Mutational analysis of an antibody Fv against a U-box domain-containing protein

The target was a U-box domain-containing protein from Pentapetalae: MDDIEVPTYFICPISLQIMKDPVTAATGITYDRESIEHWLLTCKNTTCPVTQQPLPPDSDLTPNHTLRRLIQAWCIDNASLGVDRIPIDPETFPRQIPFL

The starting Fv, with its heavy chain (HC) and light chain (LC) each numbered sequentially, was: VH: EVQLQESGPSLVKPSQTLSLTCSVTGDSISGIAWSWIRKFPGNKLEYMGYINSSGDTYYHPSLKSRISITRDTSKNQHYLQLSSVTTEDTATYYCANGIMVYWGEGTLVTVSA VL: DIVLTQSPATLSVTPGDSVSLSCRASQSVDDFLHWYQQKSHESPRLLIKYTDFLLSGIPSRFSGSGSGTDFTLSINSVETEDFGMYFCQQTYSRRRTFGGGTKLEIK

A model of the two together, with the target as the first chain:
């Protein structure tokens, strides 16, 4: 009956789900990309959900690759407790092998 | 503006189920998590649990056998059910969004024979 | 559960005084400590998120500090509208808990 203790660092403040693609807004707050994009673009909000400070809809959302790796590792380590994996970041740089 | 309003009976008898509705206006509840909190006499606050944006729930372990949080996105509402109540469940009940910036006005529920 | 102990339980002050409210956690909560104000007949109002992030629309006389187990809410030059209850909350665990509160009242 035990609840799994998910680190709060891994939880999106908007959705309260484990983040699949953590991105940091200009306010310094990290969200799941899907959630903050829904908030800004679909719901047409103009503020950071947590701080209520202005957050322009065209502001950059900076990927947090280290946090993504930590979340992925945690999910793998806890798979035996029923924790689902988040999507593995696909290989995005096939090197310009001279084809070598 | 986002507004939340709790509704439901203000008096419930012991052993019955307490049922509350949170109605949200000014924004859709889709894609956002929602929480229930209660305040006991004597100013003690207790976090009861949440429903996340995918519909999965988390409940405080002390309530897990008696609590249900659900939602209906077509009505823009989420719900709290607490079964087998006792006088110790007398409290003011609040709904809030998952980041707890937006709160309802609260509704006092008295459990009394 | 992570226990949050607030002190003092009651703080009687005159408007214009500067005050500090304490919240101590039974174990580290890193910076996942938040402050709420609740006035009579009102819902809780979030003042500060993550120890020291002041929410938009909250007066700058409010500030937060601390880390780990010891946290402080400071009010510089208390105004008459500031009287009420103050609660700390931790979200380090999914078993979110609140402190017992500090009542700020007029002397």
């Amino acid at each position: 009956m035990d609840d799994i203790e998910v680190p709060t660092y891994f939880i999106c403040p908007i959705s309260l789900q484990i983040m699949k693609d953590p991105v940091t807004a200009a306010t310094g707050i990290t969200y799941d990309r899907e959630s903050i994009e829904h908030w800004l673009l679909t719901c047409k909000n103009t503020t950071c959900p947590v701080t209520q400070q202005p957050l322009p809809p065209d502001s950059d959302l900076t990927p947090n690759h280290t946090l993504r790796r930590l979340i992925q590792a945690w999910c793998i380590d806890n798979a035996s407790l029923g924790v689902d994996r988040i999507p593995i970041d696909p290989e995005t740089f096939p090197r310009q092998i001279p084809f070598l | 503006e986002v507004q939340l309003q709790e509704s439901g009976p203000s008096l419930v008898k012991p052993s019955q189920t307490l049922s509350l509705t949170c109605s949200v206006t000014g924004d859709s509840i889709s894609g956002i998590a929602w929480s229930w909190i209660r305040k006991f006499p004597g100013n003690k606050l207790e976090y009861m649990g949440y429903i996340n944006s995918s519909g999965d729930t988390y409940y405080h372990p002390s309530l897990k056998s008696r609590i249900s949080i659900t939602r209906d996105t077509s009505k823009n509402q989420h719900y709290l059910q607490l079964s087998s109540v006792t006088t110790e469940d007398t409290a003011t009940y609040y709904c809030a969004n998952g980041i707890m910036v937006y709160w309802g006005e609260g509704t006092l529920v008295t459990v009394s024979a | 559960d992570i226990v949050l102990t607030q002190s003092p339980a009651t703080l009687s002050v005159t408007p214009g005084d500067s005050v500090s409210l304490s919240c101590r956690a039974s174990q580290s909560v890193d910076d996942f400590l938040h402050w709420y104000q609740q006035k009579s007949h009102e819902s809780p109002r979030l003042l500060i998120k993550y120890t020291d992030f002041l929410l938009s629309g909250i007066p700058s006389r409010f500030s937060g500090s601390g880390s780990g187990t010891d946290f402080t809410l400071s009010i510089n030059s208390v105004e008459t509208e500031d009287f009420g209850m103050y609660f700390c909350q931790q979200t380090y665990s999914r078993r979110r808990t609140f402190g017992g509160g500090t009542k700020l009242e007029i002397k």

All structures and binding effects described here were model predictions, and experiments might show otherwise.

The first variant combined HC Y50H in CDR-H2 with HC G98R in CDR-H3. The tyrosine had rested against target L16, and the glycine had grazed target P13 and L16. The pair was predicted to be severely damaging, and the starting sequence remained the working design. No reliable complex emerged. Arginine may have been too large and charged for this nonpolar patch, although the histidine could also have contributed.

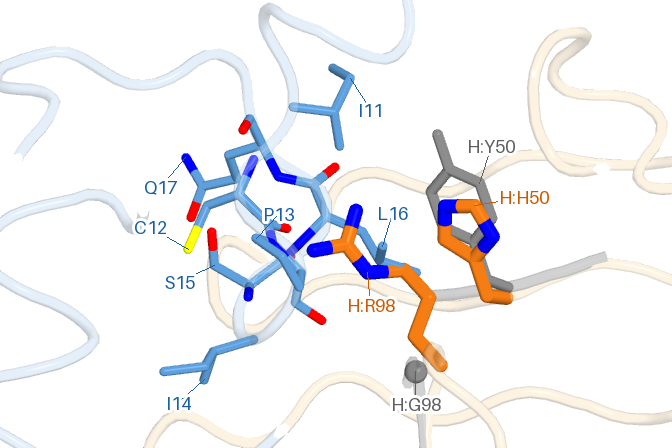
HC G98R and HC Y50H overlaid on the earlier pose, with old side chains gray, new ones orange and target residues I11 to Q17 blue. In every panel, a dashed line is a polar contact in that particular model; the text goes by what most predictions agree on, which may be fewer bonds.

HC N52Y replaced a CDR-H2 asparagine that lay against target L16 and Q17. This variant was a far poorer predicted binder and was dropped. It could not be placed on the target with confidence, suggesting that the site had little room for an aromatic ring.

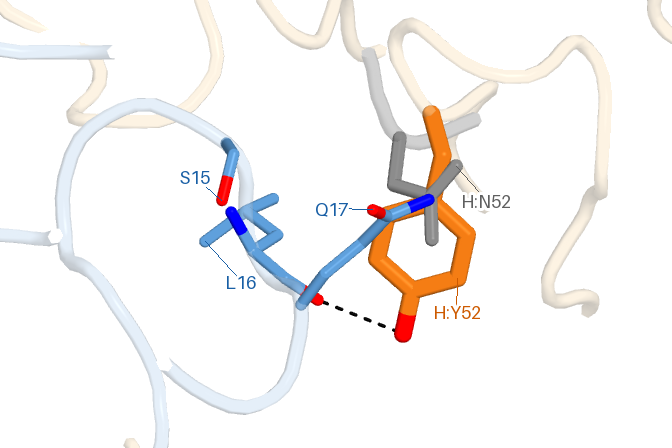
HC N52Y beside target S15, L16 and Q17.

HC S53G in CDR-H2 was paired with LC F32K in CDR-L1. The serine had touched target S15, bonded to its backbone and hydrogen-bonded to target Q17, while the phenylalanine had covered target T8 and Y9. The variant underperformed in silico and was discarded. Glycine kept only the backbone bond, and lysine reached only target Y9. Either loss, or added flexibility from glycine, could have been responsible.

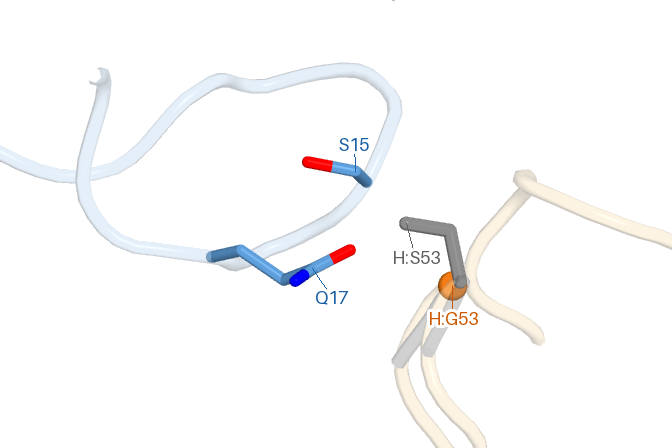
HC S53G with target S15 and Q17.

In CDR-H3, HC G98A and HC V101N altered the glycine near target P13 and L16 and a valine that contacted target Q52. The predicted effect was positive, and the variant became the working design. Alanine fitted against target I14 and L16, and asparagine hydrogen-bonded to the backbone of target P49. Elsewhere, HC K64 gained a salt bridge to target D2, while LC S56 lost its backbone bond to target T51. A methyl group plausibly filled a space too small for arginine, but its contribution could not be separated from that of the asparagine.

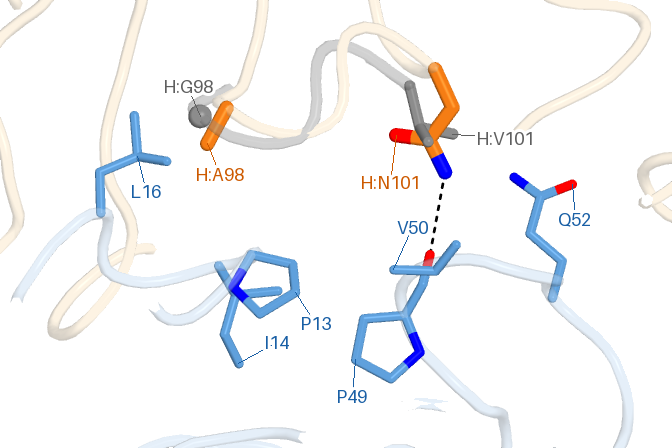
HC G98A and HC V101N among target P13, I14, L16, P49, V50 and Q52.

HC G31N added a side chain in CDR-H1, where glycine had only brushed target I14, S15 and H38. The predicted effect was neutral, and the mutation was not retained. Asparagine leaned on target H38 and hydrogen-bonded to it, but the HC S30 backbone lost its own bond to that histidine, so one interaction apparently replaced another.

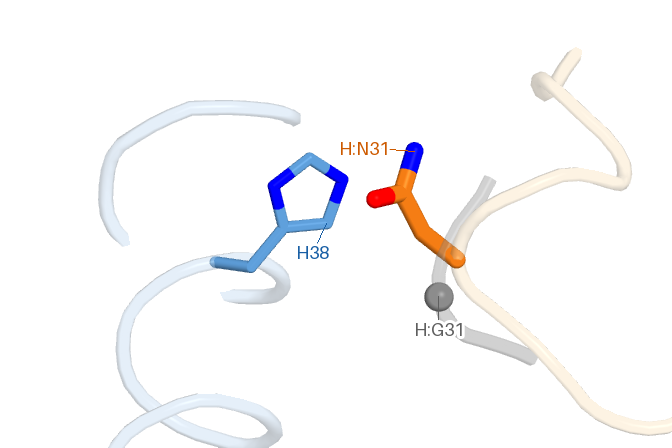
HC G31N next to target H38.

The next variant carried HC A33G in CDR-H1 and HC I99V in CDR-H3. The alanine had touched target S15 and L16 and shared a backbone hydrogen bond with target I14; the isoleucine had contacted target I14, P49 and V50. This variant outperformed the working design in silico and replaced it. Glycine preserved the backbone bond, and valine stayed against target V50. LC S56 regained its bond to target T51, and LC R94 settled against target V6 and I11 while releasing the target D2 backbone. The smaller side chains may have let the whole Fv seat more favorably.

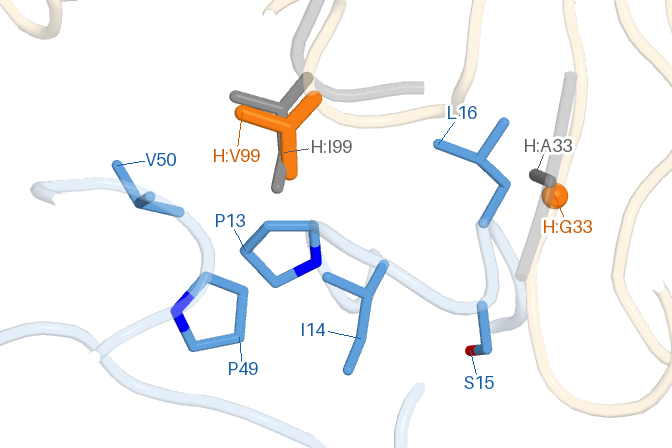
HC I99V and HC A33G with target P13 to L16, P49 and V50.

LC L55N in CDR-L2 was tested with LC R94K in CDR-L3. The leucine had skimmed target V50, T51 and Q52, whereas the arginine had bonded to the backbone of target M1 and I4 and lain against target V6 and I11. The predicted effect was strongly negative, and neither mutation was kept. Asparagine only grazed target Q52, and lysine retained just the bond to target I4. LC Y50 and LC F53 also lost target I29, and LC Y92 lost its bond to target T8, suggesting a broad loosening of the light chain's hold.

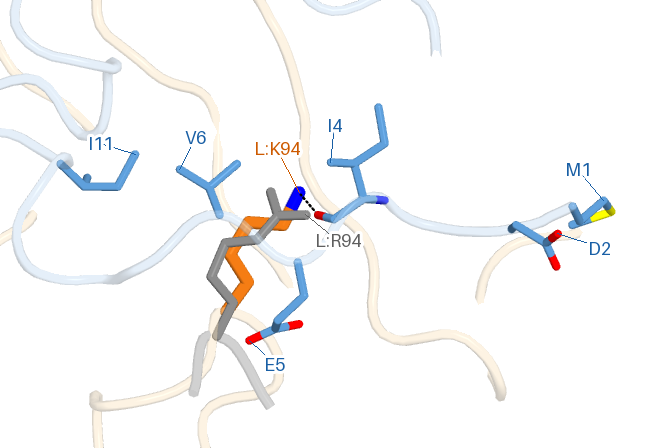
LC R94K with target M1, D2, I4, E5, V6 and I11.

LC Y50L and LC F53W changed CDR-L2 aromatics that both contacted target I29, the tyrosine also reaching target V50 and the phenylalanine target T51. The result was a poorer predicted binder and was set aside. Leucine made only glancing contacts, while tryptophan lay against target T51 and Q53. HC V99 slipped from target V50, and LC S56 lost its bond to target T51. Weaker coverage of the nonpolar target I29 and V50 was a likely cause.

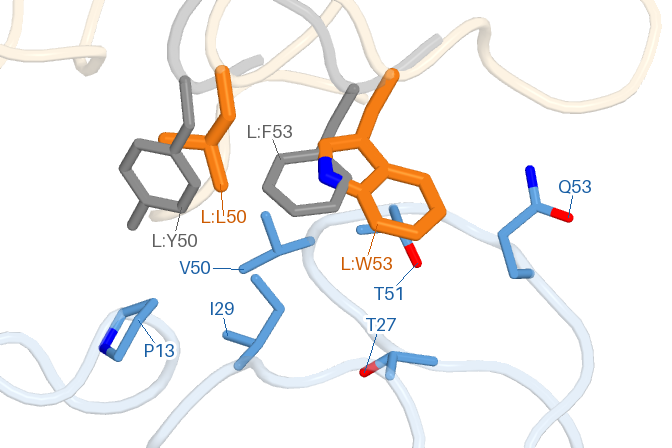
LC F53W and LC Y50L with target P13, T27, I29, V50, T51 and Q53.

HC S54G removed a CDR-H2 side chain at the fringe of target Q17. It was predicted to be tolerated, without benefit, and was not adopted. Glycine made the same marginal contact, so the serine hydroxyl probably contributed little.

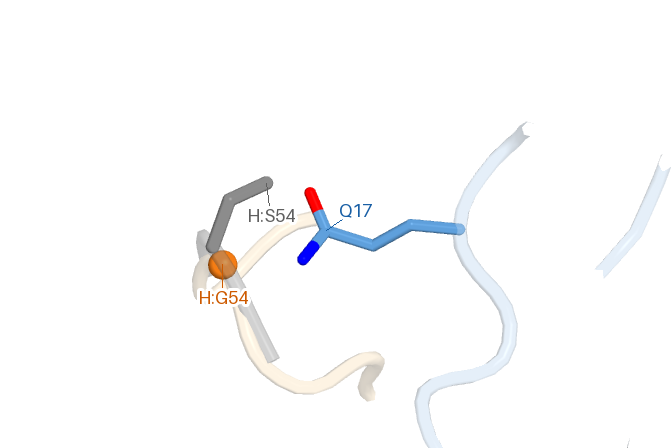
HC S54G near target Q17.

HC G33R was combined with LC R94D. The CDR-H1 glycine had bonded to the backbone of target I14, and the CDR-L3 arginine had engaged target M1, I4, V6 and I11. The variant underperformed by a wide margin in silico and was rejected. No dependable binding geometry was obtained. Arginine may have blocked the close backbone approach at HC position 33, and aspartate may have been repelled by the acidic start of the target sequence.

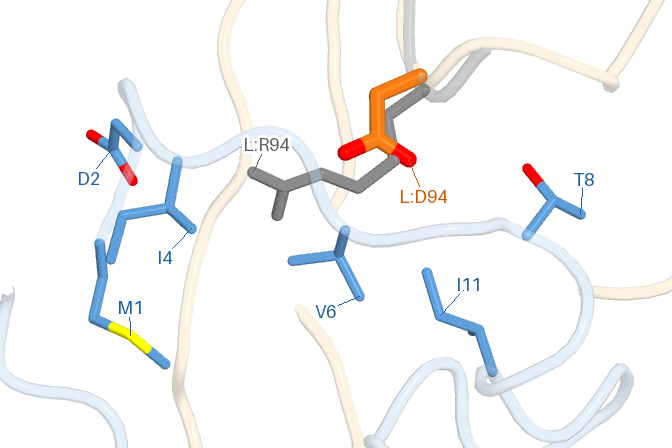
LC R94D overlaid on the earlier pose, with target M1, D2, I4, V6, T8 and I11.

HC S30T in CDR-H1 and HC T57S in CDR-H2 were conservative exchanges. The serine had lightly touched target H38, and the threonine had no persistent partner. Predicted binding was essentially unchanged, so the working design stood. HC T30 formed a backbone hydrogen bond to target H38, apparently of little net value, and HC S57 remained out of steady contact.

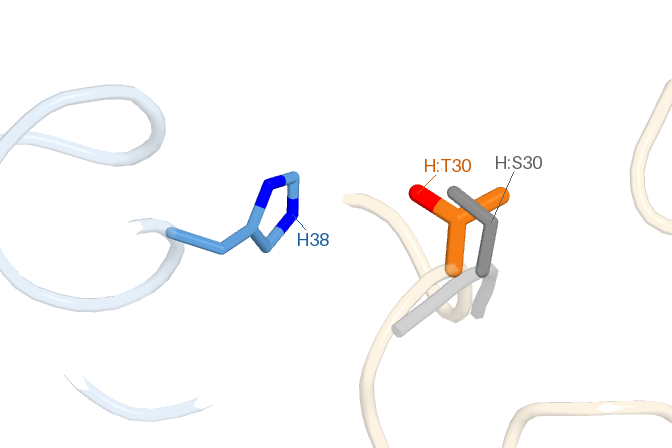
HC S30T beside target H38.

LC T91D placed an acidic side chain in CDR-L3, at a residue whose backbone hydrogen-bonded to target T8. The mutation was predicted to be advantageous and entered the working design. Aspartate made the same backbone bond and nothing new, so the contacts did not explain the gain. An effect on loop conformation or local electrostatics was possible.

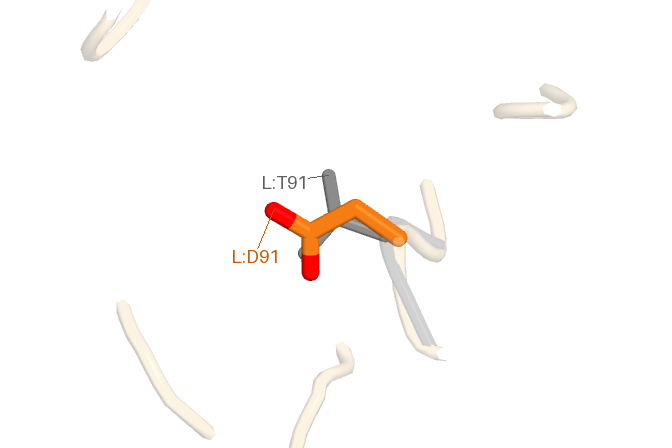
LC T91D, with no target residue close enough to be drawn.

HC S28Y in CDR-H1 and HC V99W in CDR-H3 introduced large aromatics. The serine had lacked a stable contact, and the valine had rested on target V50. The pair performed on a par with the working design in silico and was not carried forward. Tyrosine just reached target C43. Tryptophan spread across target I14, W39, P49 and V50 and bonded to the P49 backbone, but HC N101 lost its bond there. That exchange may have offset the broader packing.

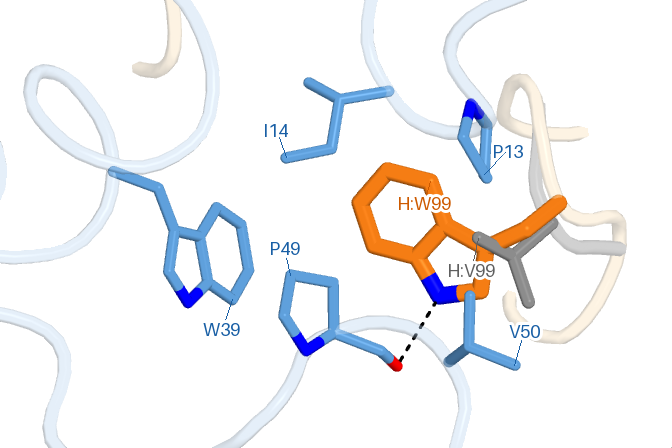
HC V99W among target P13, I14, W39, P49 and V50.

HC I32F in CDR-H1 accompanied LC F53M in CDR-L2. At this stage the isoleucine contacted target W39, and the LC phenylalanine contacted target T51. The variant was a better predicted binder and became the working design. HC F32 nestled among target I14, H38, W39 and C43, LC M53 met target I29, and HC N101 gained a bond to the target V50 backbone. The ring probably filled its partly aromatic pocket more fully, and flexible methionine may have suited the branched target I29, but neither mutation was tested alone.

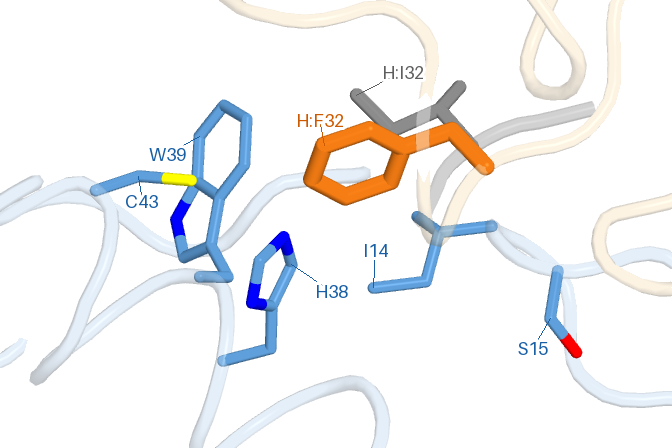
HC I32F with target I14, S15, H38, W39 and C43.

LC F32S and LC R94N shortened side chains in CDR-L1 and CDR-L3. The phenylalanine had covered target T8 and Y9; the arginine had bonded to the target I4 backbone and touched target V6 and I11. Together they were predicted to be tolerated, with no gain, and were not kept. Serine largely withdrew from the target, and hydrogen bonds from LC Y92 to target T8 and from HC N101 to target V50 disappeared. Asparagine preserved the arginine's contacts, reached target E5 and bonded to the target V6 backbone, while the HC gained contacts with target D2 and D3. Gains and losses may have cancelled.

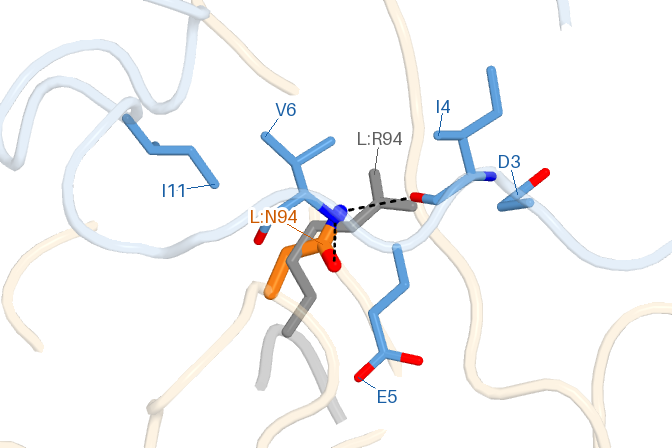
LC R94N with target D3 to V6 and I11.

HC Y102T in CDR-H3 was paired with LC L54Q in CDR-L2. The tyrosine had hydrogen-bonded to target Q52, and the leucine backbone to target Q53. The predicted effect was neutral, leaving the working design in place. Threonine lost the bond, glutamine kept the backbone interaction, and HC D27 gained a bond to target N45 that may have compensated.

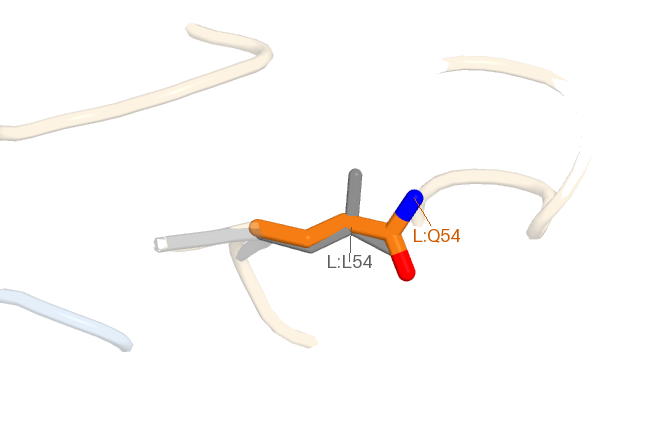
LC L54Q, with no target residue within drawing distance.

HC Y58F removed the hydroxyl from a CDR-H2 tyrosine that had no lasting target contact. The variant was neither a better nor a poorer predicted binder and was not adopted. Phenylalanine was equally disengaged, consistent with a peripheral position.

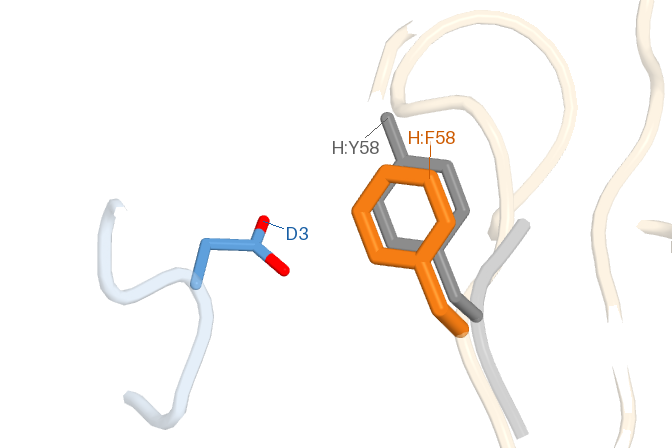
HC Y58F and target D3.

The best design overall carried HC I32F, A33G, G98A, I99V and V101N together with LC F53M and T91D. It was a far better predicted binder than the starting Fv, and its interface was modelled with confidence. Its sequence was: VH: EVQLQESGPSLVKPSQTLSLTCSVTGDSISGFGWSWIRKFPGNKLEYMGYINSSGDTYYHPSLKSRISITRDTSKNQHYLQLSSVTTEDTATYYCANAVMNYWGEGTLVTVSA VL: DIVLTQSPATLSVTPGDSVSLSCRASQSVDDFLHWYQQKSHESPRLLIKYTDMLLSGIPSRFSGSGSGTDFTLSINSVETEDFGMYFCQQDYSRRRTFGGGTKLEIK

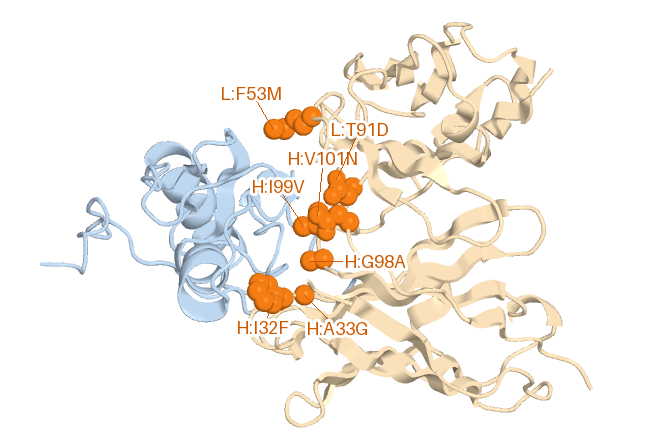
The whole final complex, with the target pale blue, the binder pale orange and side chains that differ from the start shown as orange spheres.

Taken together, the predictions favored a close fit between the HC and target I14 to Q17. This meant small residues at HC 33 and HC 98, best represented by glycine and alanine respectively, with HC Y50, N52 and S53 retained and backbone hydrogen bonds to target I14 and S15 intact. They also favored phenylalanine at HC 32 against target H38 and W39, a nonpolar residue at HC 99 over target V50, and asparagine at HC 101 to bond with the backbone of target P49 and V50. Most of these preferences came from paired mutations, so individual contributions remained uncertain.

On the LC, the favored arrangement had tyrosine at position 50 and methionine at 53 covering target I29, LC L55 and S56 against target T51, and aspartate at LC 91. Either arginine or asparagine at LC 94 could bond to the target's N-terminal backbone while contacting target V6 and I11, so a positive charge there did not appear essential.

The predictions argued against tyrosine at HC 52 and against the combinations that put arginine at HC 33 or HC 98, put lysine or aspartate at LC 94, or drew CDR-L2 away from target I29 and V50. Changes at peripheral positions, and new hydrogen bonds that merely displaced existing ones, brought no predicted benefit.